Client: A phenylalanine sits amid the strands that form this site on the preprotein translocase subunit SecB from Lutibacter. The target sequence is: MKITKSPLVQTDFFVLNCNYNFIEPTEESTNITETFSNYKIDFDFAHKLQDNGQIYIFVKVEINNIKNALPGYKMFIEGVSIFEINEAKIVAQKQKDDLINISGLSIAINNLRSYIDNITMYNPLGKYTLPVIDLGALYKEKNKKIKKNKSIN

The starting minibinder, 92 residues long, is: QDYDFRFSRRSMRQFALRLASRFARKFGINFTDSQIDRLLRLLLRDDDDEDDRKESLRRFFSSFGPFNDDFEDPFDSFFSSFRSFRDFFRQQ

The two are predicted to dock like this:
Amino acid sequence: MKITKSPLVQTDFFVLNCNYNFIEPTEESTNITETFSNYKIDFDFAHKLQDNGQIYIFVKVEINNIKNALPGYKMFIEGVSIFEINEAKIVAQKQKDDLINISGLSIAINNLRSYIDNITMYNPLGKYTLPVIDLGALYKEKNKKIKKNKSIN
Amino acid sequence: QDYDFRFSRRSMRQFALRLASRFARKFGINFTDSQIDRLLRLLLRDDDDEDDRKESLRRFFSSFGPFNDDFEDPFDSFFSSFRSFRDFFRQQ
Repeated sequence: MKITKSPLVQTDFFVLNCNYNFIEPTEESTNITETFSNYKIDFDFAHKLQDNGQIYIFVKVEINNIKNALPGYKMFIEGVSIFEINEAKIVAQKQKDDLINISGLSIAINNLRSYIDNITMYNPLGKYTLPVIDLGALYKEKNKKIKKNKSIN
Repeated sequence: QDYDFRFSRRSMRQFALRLASRFARKFGINFTDSQIDRLLRLLLRDDDDEDDRKESLRRFFSSFGPFNDDFEDPFDSFFSSFRSFRDFFRQQ
């Protein structure tokens, strides 16, 4: 099957901050799969279109980063994915918006997922993989936060 | 003011350094540890006179020269990116 290259080009991914702590399990029969599935995940992101046309997608994730954390991994990661758009291949503004807001964010999350896989795969409980994120629900939550902050103004 | 996303100060520092280093690499500039320290102080200075900051950064990078007329456009692009990044976080 022949492929067509996207107009969206990723140029960089940087992990800017990573805090990792291992929390020793206290029970001999800890179910690792169940424990990982119960981790609280807090994710946030932002888009920034630069004057030079580059697109920055800032991401941060907290995994099990709570006061009474579950055993295993406790993580806080901040990063940025940087993109450019080949404007010669764009036929509509909606296409450009979807490339940034859907494709770009999906790629940034996958960059983060790959990084998390890498830093956990050789650790005591094995690889933890960031779950698939419902982007629709994520945008709904983001819009609630923005409306809440603007109501003060 | 309209955006609630926040980075840690470490991440803001690291990204500012990455932007400056990407620009510097284009001109073959390699920093000593003391030069990195000076660069970070210029990038993260609390007084918000952006014209003075731009000029101070220009002088810092120019000290590795001379450079041909190719220097000014990439420097302006770098500083624009840095200012846009800083303004984004100042709203937080």

Consultant: That is target F58, which meets binder F5 and F7 from the opening loop, F15 from helix 1, and F85 and F88 from helix 4. Every structure and outcome here is a computed view of the interface, not a laboratory measurement.

Client: Are R6→L and F85→Y tolerated without loss of affinity?

Consultant: No, predicted affinity drops. Originally, binder R6 hydrogen-bonds through its backbone to target K60, and F85 rests on target F58. The mutant cannot be placed reliably, so neither replacement can be singled out.

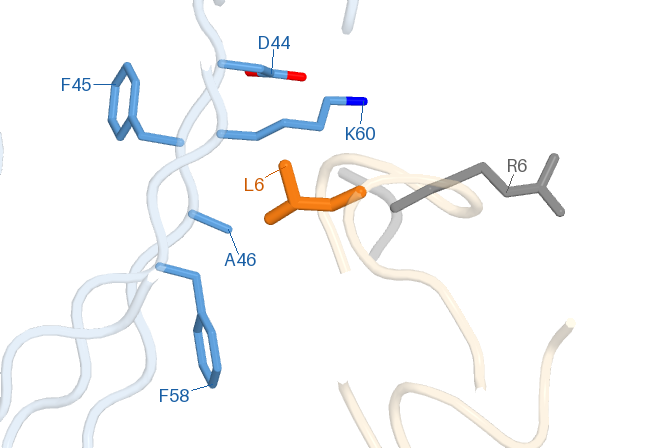
R6→L near target F58 and K60, with the old side chain gray, the new one orange and target residues blue. Here and below, any dashes link polar atoms that lie close in one sampled model; the text counts only contacts that most of the models share.

Client: How do R22→K and S81→N affect the thermodynamic favourability of binding?

Consultant: It is predicted to rise, making this the running best. In helix 1, K22 preserves the salt bridge to target D12. In helix 4, N81 keeps a backbone hydrogen bond to target Q50 and adds a bond to target N52. The amide's longer reach may help, though the replacements come together.

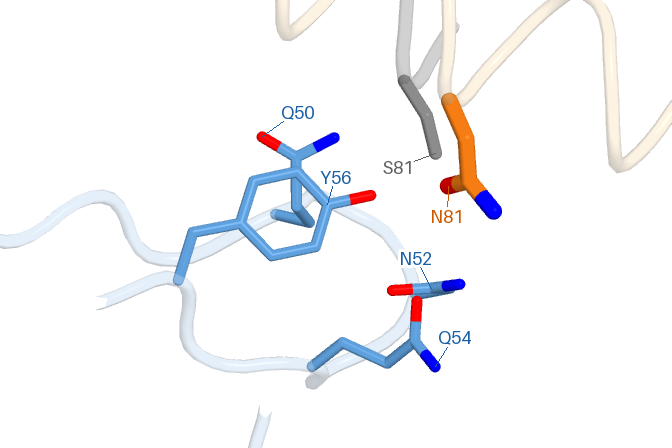
S81→N beside target Q50, N52, Q54 and Y56.

Client: Characterise the binding outcome of Y3→F with R6→E.

Consultant: Predicted binding is impaired. Binder Y3 lies against target K142 and I146, whereas phenylalanine finds no lasting contact. E6 retains the backbone bond to target K60. Either the missing hydroxyl or the reversed charge could be responsible.

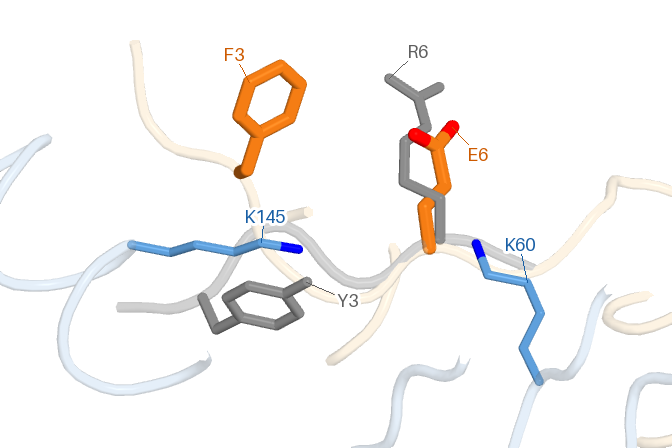
Y3→F and R6→E near target K60 and K145, with the old binder laid onto the new pose.

Client: Where does the mutant with R6→H, F7→N and R10→P stand relative to the running best?

Consultant: Far behind in predicted binding, with no dependable pose. Binder F7 normally covers target L16, F58 and E78, while R6 and R10 bond to target K60 and N17. Asparagine probably covers that patch poorly, and proline may distort helix 1.

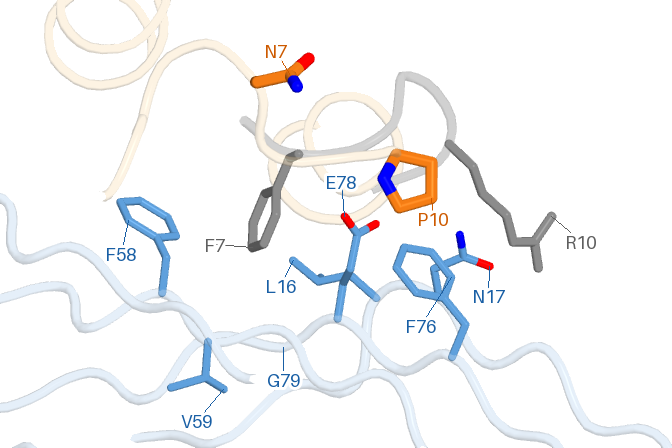
F7→N and R10→P laid onto the earlier pose, near target L16, N17, F58 and E78.

Client: Is binding gained or reduced with F5→Y, N81→H and F89→H?

Consultant: Sharply reduced in the prediction, and the pose is uncertain. Binder F5 sits among target D44, F45, A46, F58 and K60, and binder F89 also touches F58. More polar rings may suit this surface less, and histidine may disrupt N81's hydrogen bonds.

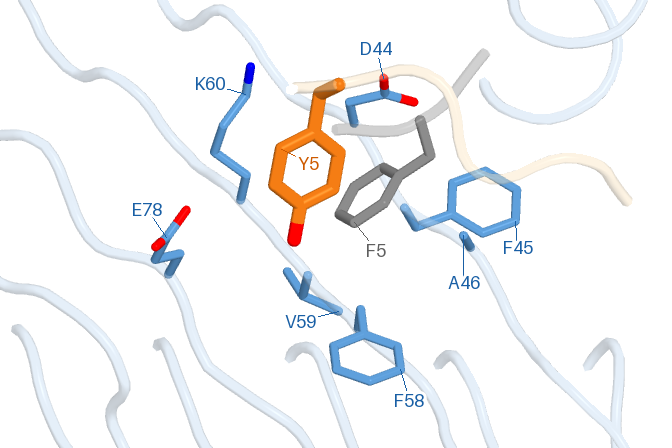
F5→Y among target D44, F45, A46, F58 and K60.

Client: Does affinity survive N81→Y with S84→H?

Consultant: No, a large loss is expected, and no convincing complex emerges. Binder N81 and S84 between them hydrogen-bond to target K48, Q50 and N52, where rings may be too bulky.

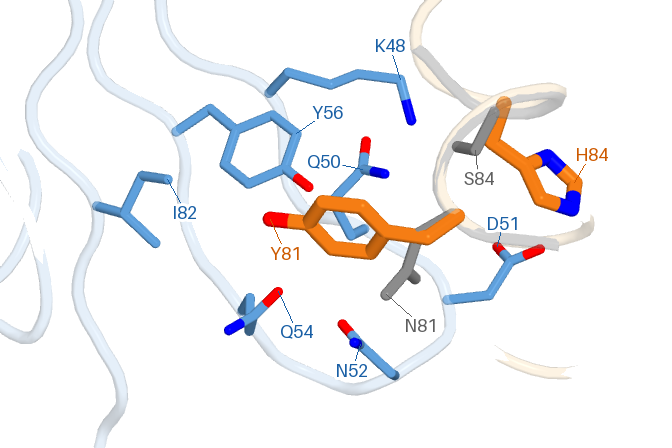
N81→Y and S84→H laid onto the earlier pose, near target K48, Q50 and N52.

Client: What happens to the favourability of binding with F5→M and S11→D?

Consultant: It falls steeply in the model, leaving the placement unresolved. Binder S11, in helix 1, hydrogen-bonds to target E78, which would probably repel aspartate. Methionine also removes F5's flat ring from the target's strands.

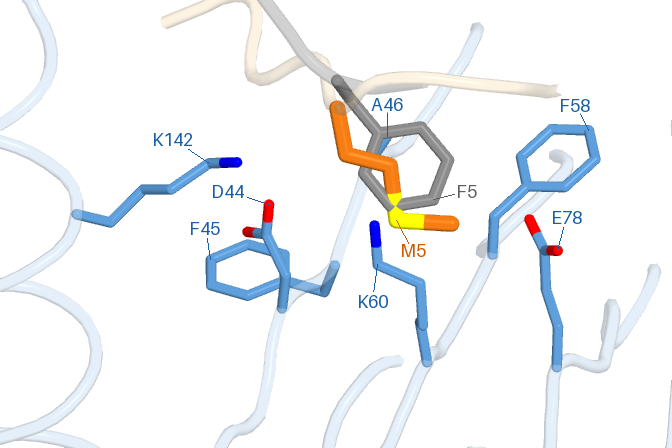
F5→M near target F45, A46, F58 and K60.

Client: What is the binding outcome of S84→D with F88→W?

Consultant: Predicted binding improves, and both replacements are carried forward. D84 turns a hydrogen bond with target K48 into a salt bridge and bonds to the backbone of target D51, despite their like charges. W88 keeps phenylalanine's contacts with target A46, K48 and F58, while binder F85 gains target Y56 and binder F89 leaves F58. Charge pairing and the broader ring could each contribute.

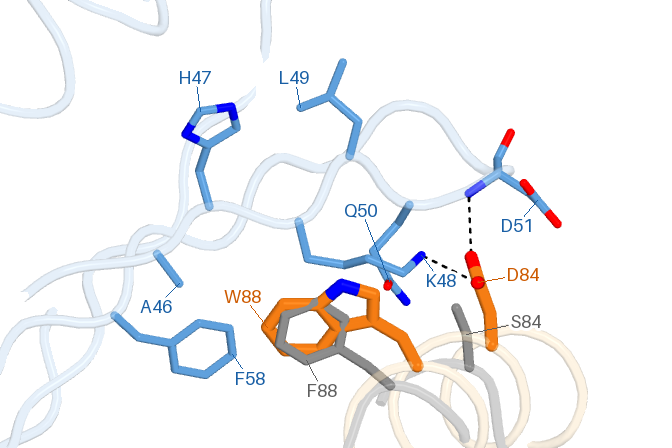
S84→D and F88→W beside target A46, K48, D51 and F58.

Client: Where do F7→M, R10→Q and W88→F leave the design?

Consultant: Behind the running best in modelled binding. Binder position 7 loses target E78, position 88 loses target F58, and Q10 touches target N17 without arginine's hydrogen bond. These losses may add up.

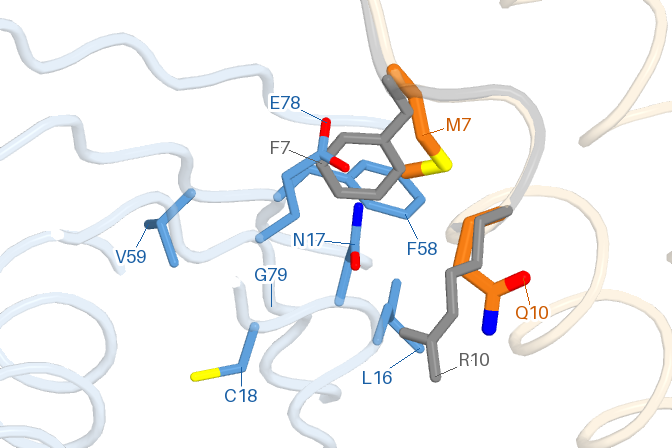
F7→M and R10→Q near target L16, N17, F58 and E78.

Client: Do F7→T and R10→L gain or reduce binding?

Consultant: They greatly reduce predicted binding, with no trustworthy pose. Threonine is probably too small to fill F7's place, and leucine's side chain cannot hydrogen-bond to target N17.

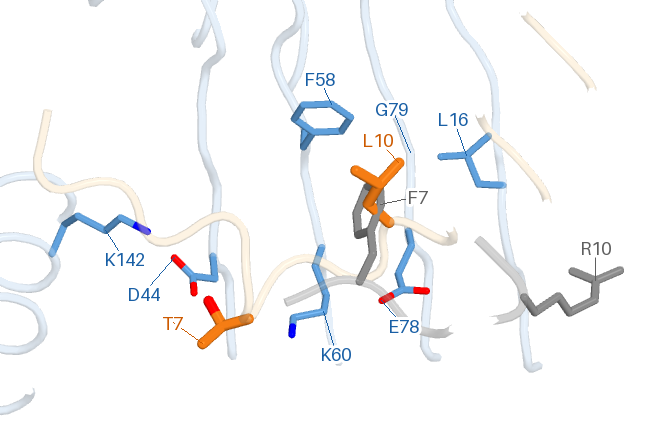
F7→T and R10→L laid onto the earlier pose, near target L16, F58 and E78.

Client: Are D4→F and L19→Y tolerated?

Consultant: No, computed affinity falls heavily. Binder D4 only grazes the target, whereas F4 lies against target K142, K145 and I146. Position 19, in helix 1, stays marginal. But binder F15 loses target F14 and I82, and N81 loses its bond to target N52, suggesting that new peripheral contacts cannot repay central losses.

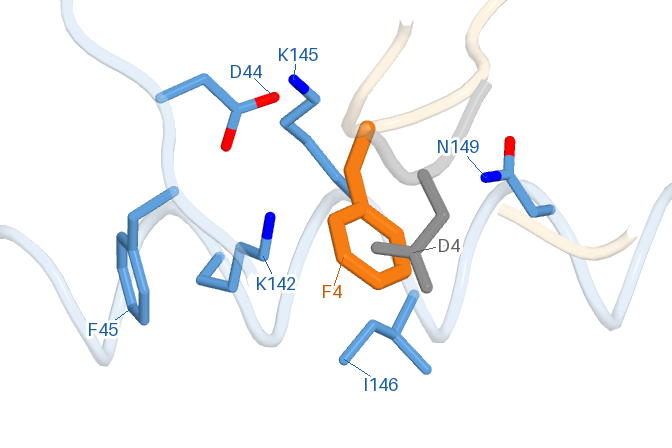
D4→F beside target K142, K145 and I146.

Client: How does the favourability of binding respond to F7→Y and R10→S?

Consultant: It goes down in the prediction. Y7 keeps its ring contacts and adds hydrogen bonds to the backbone of target V59 and G79. However, binder positions 8 and 10 lose their bonds to target N17, and W88 leaves target A46, which may outweigh the additions.

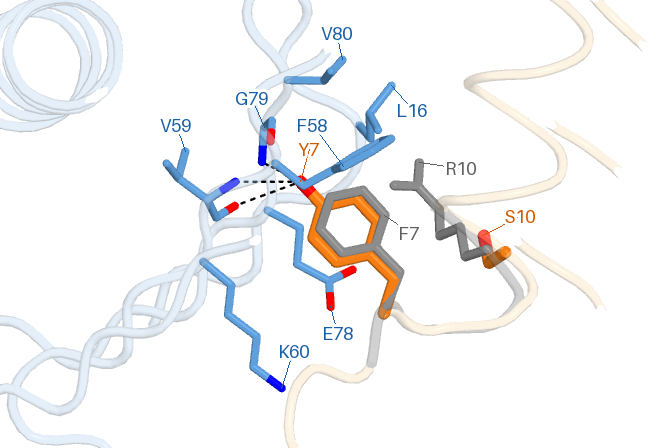
F7→Y and R10→S near target L16, F58, V59 and G79.

Client: Characterise binding with Y3→G, D4→G and S8→T.

Consultant: It is predicted to improve, giving a new running best. T8 keeps serine's hydrogen bonds to target N17 and E78 and also nestles against target F76 and E78, plausibly through its extra methyl. Y3 and D4 make little contact by this stage; with glycines there, the backbones of binder G3 and D2 bond to target N149 and K142. Loop flexibility may therefore help too.

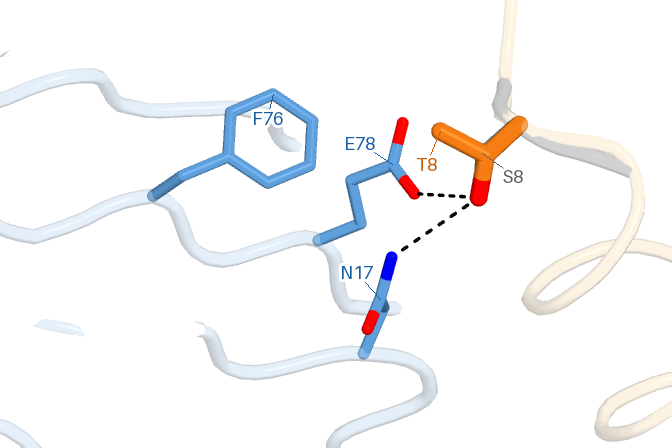
S8→T beside target N17, F76 and E78.

Client: Where does S11→A with F15→L stand against the running best?

Consultant: Behind it in expected affinity. Alanine forfeits the hydrogen bond to target E78. Binder F15 spans target F14, L16, Y56, F58, V80 and I82, but leucine reaches only L16 and F58, apparently underfilling this hydrophobic patch.

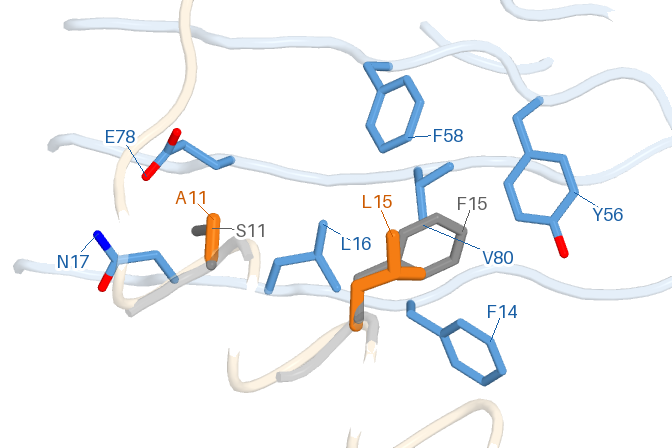
F15→L and S11→A near target F14, L16, F58 and E78.

Client: Is binding gained or reduced when F15→L comes with R6→E?

Consultant: Strongly reduced, by the prediction. E6 keeps the backbone bond to target K60, but L15 again covers less surface, and binder N81 loses its bonds to target N52, Q54 and Y56. Both replacements recur in poorer mutants, though neither appears alone.

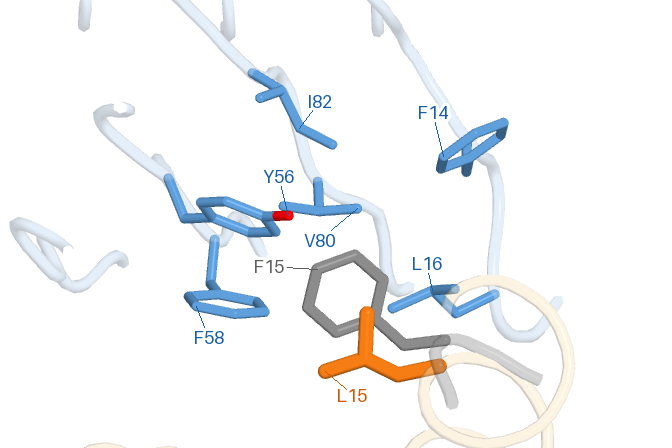
F15→L among target F14, L16, Y56, F58, V80 and I82.

Client: Can the binder take R18→A and N81→R without losing affinity?

Consultant: No, the predicted loss is large. In helix 1, A18 still touches target F14. Binder N81 bonds to target Q50, N52, Q54 and Y56, but arginine retains only Q54, and D84's salt bridge to target K48 disappears. Arginine seems too long for this polar niche.

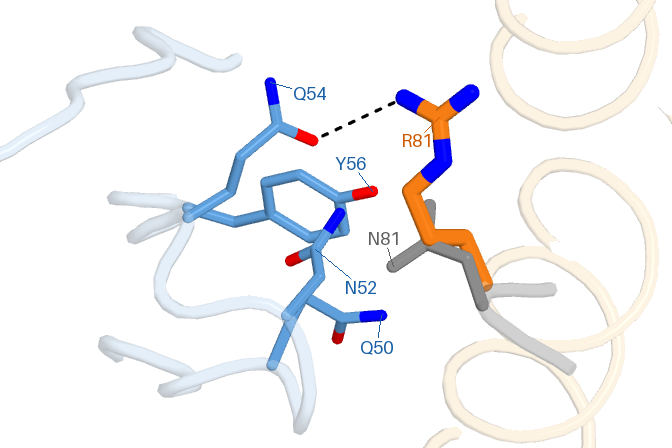
N81→R beside target Q50, N52, Q54 and Y56.

Client: How do T8→L and Q14→K affect the favourability of binding?

Consultant: It is computed to drop sharply, without a settled pose. Leucine lacks T8's hydroxyl for bonding to target N17 and E78, while lysine puts a charge where binder Q14, in helix 1, touches target L16. Either could hurt.

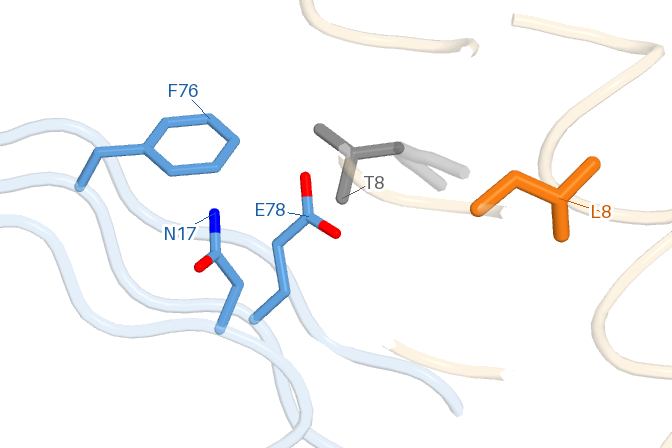
T8→L beside target N17, F76 and E78.

Client: Which design is best overall?

Consultant: The one carrying Y3→G, D4→G, S8→T, R22→K, S81→N, S84→D and F88→W. It is predicted to bind far better than the start, with a confidently modelled interface. Its sequence is: QDGGFRFTRRSMRQFALRLASKFARKFGINFTDSQIDRLLRLLLRDDDDEDDRKESLRRFFSSFGPFNDDFEDPFDSFFSNFRDFRDWFRQQ

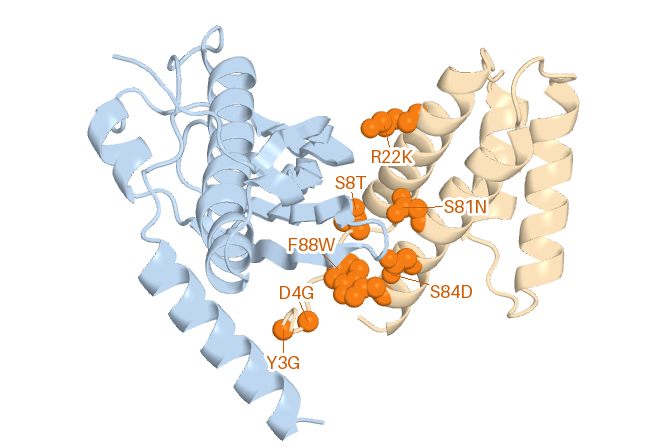
The final complex, with the target pale blue, the binder pale orange and side chains that differ from the start as orange spheres.

Client: What does this target want from a binder?

Consultant: The predictions favour broad aromatic cover around target F58, from binder F5, F7, F15, F85 and W88. Around that, they favour compact polar side chains: T8 and S11 for target E78, N81 for the target's Q50 to Y56 stretch, and acidic D84 for target K48. The best design also has glycines at 3 and 4, arginines at 6 and 10, and a positive charge at 22 facing target D12.

Because replacements always come in groups, these preferences are inferences. The predictions argue against shrinking the central rings or making them more polar, placing bulky residues at 81 and 84, or giving up the hydroxyls at 8 and 11. They also discourage adding contacts at the expense of established ones.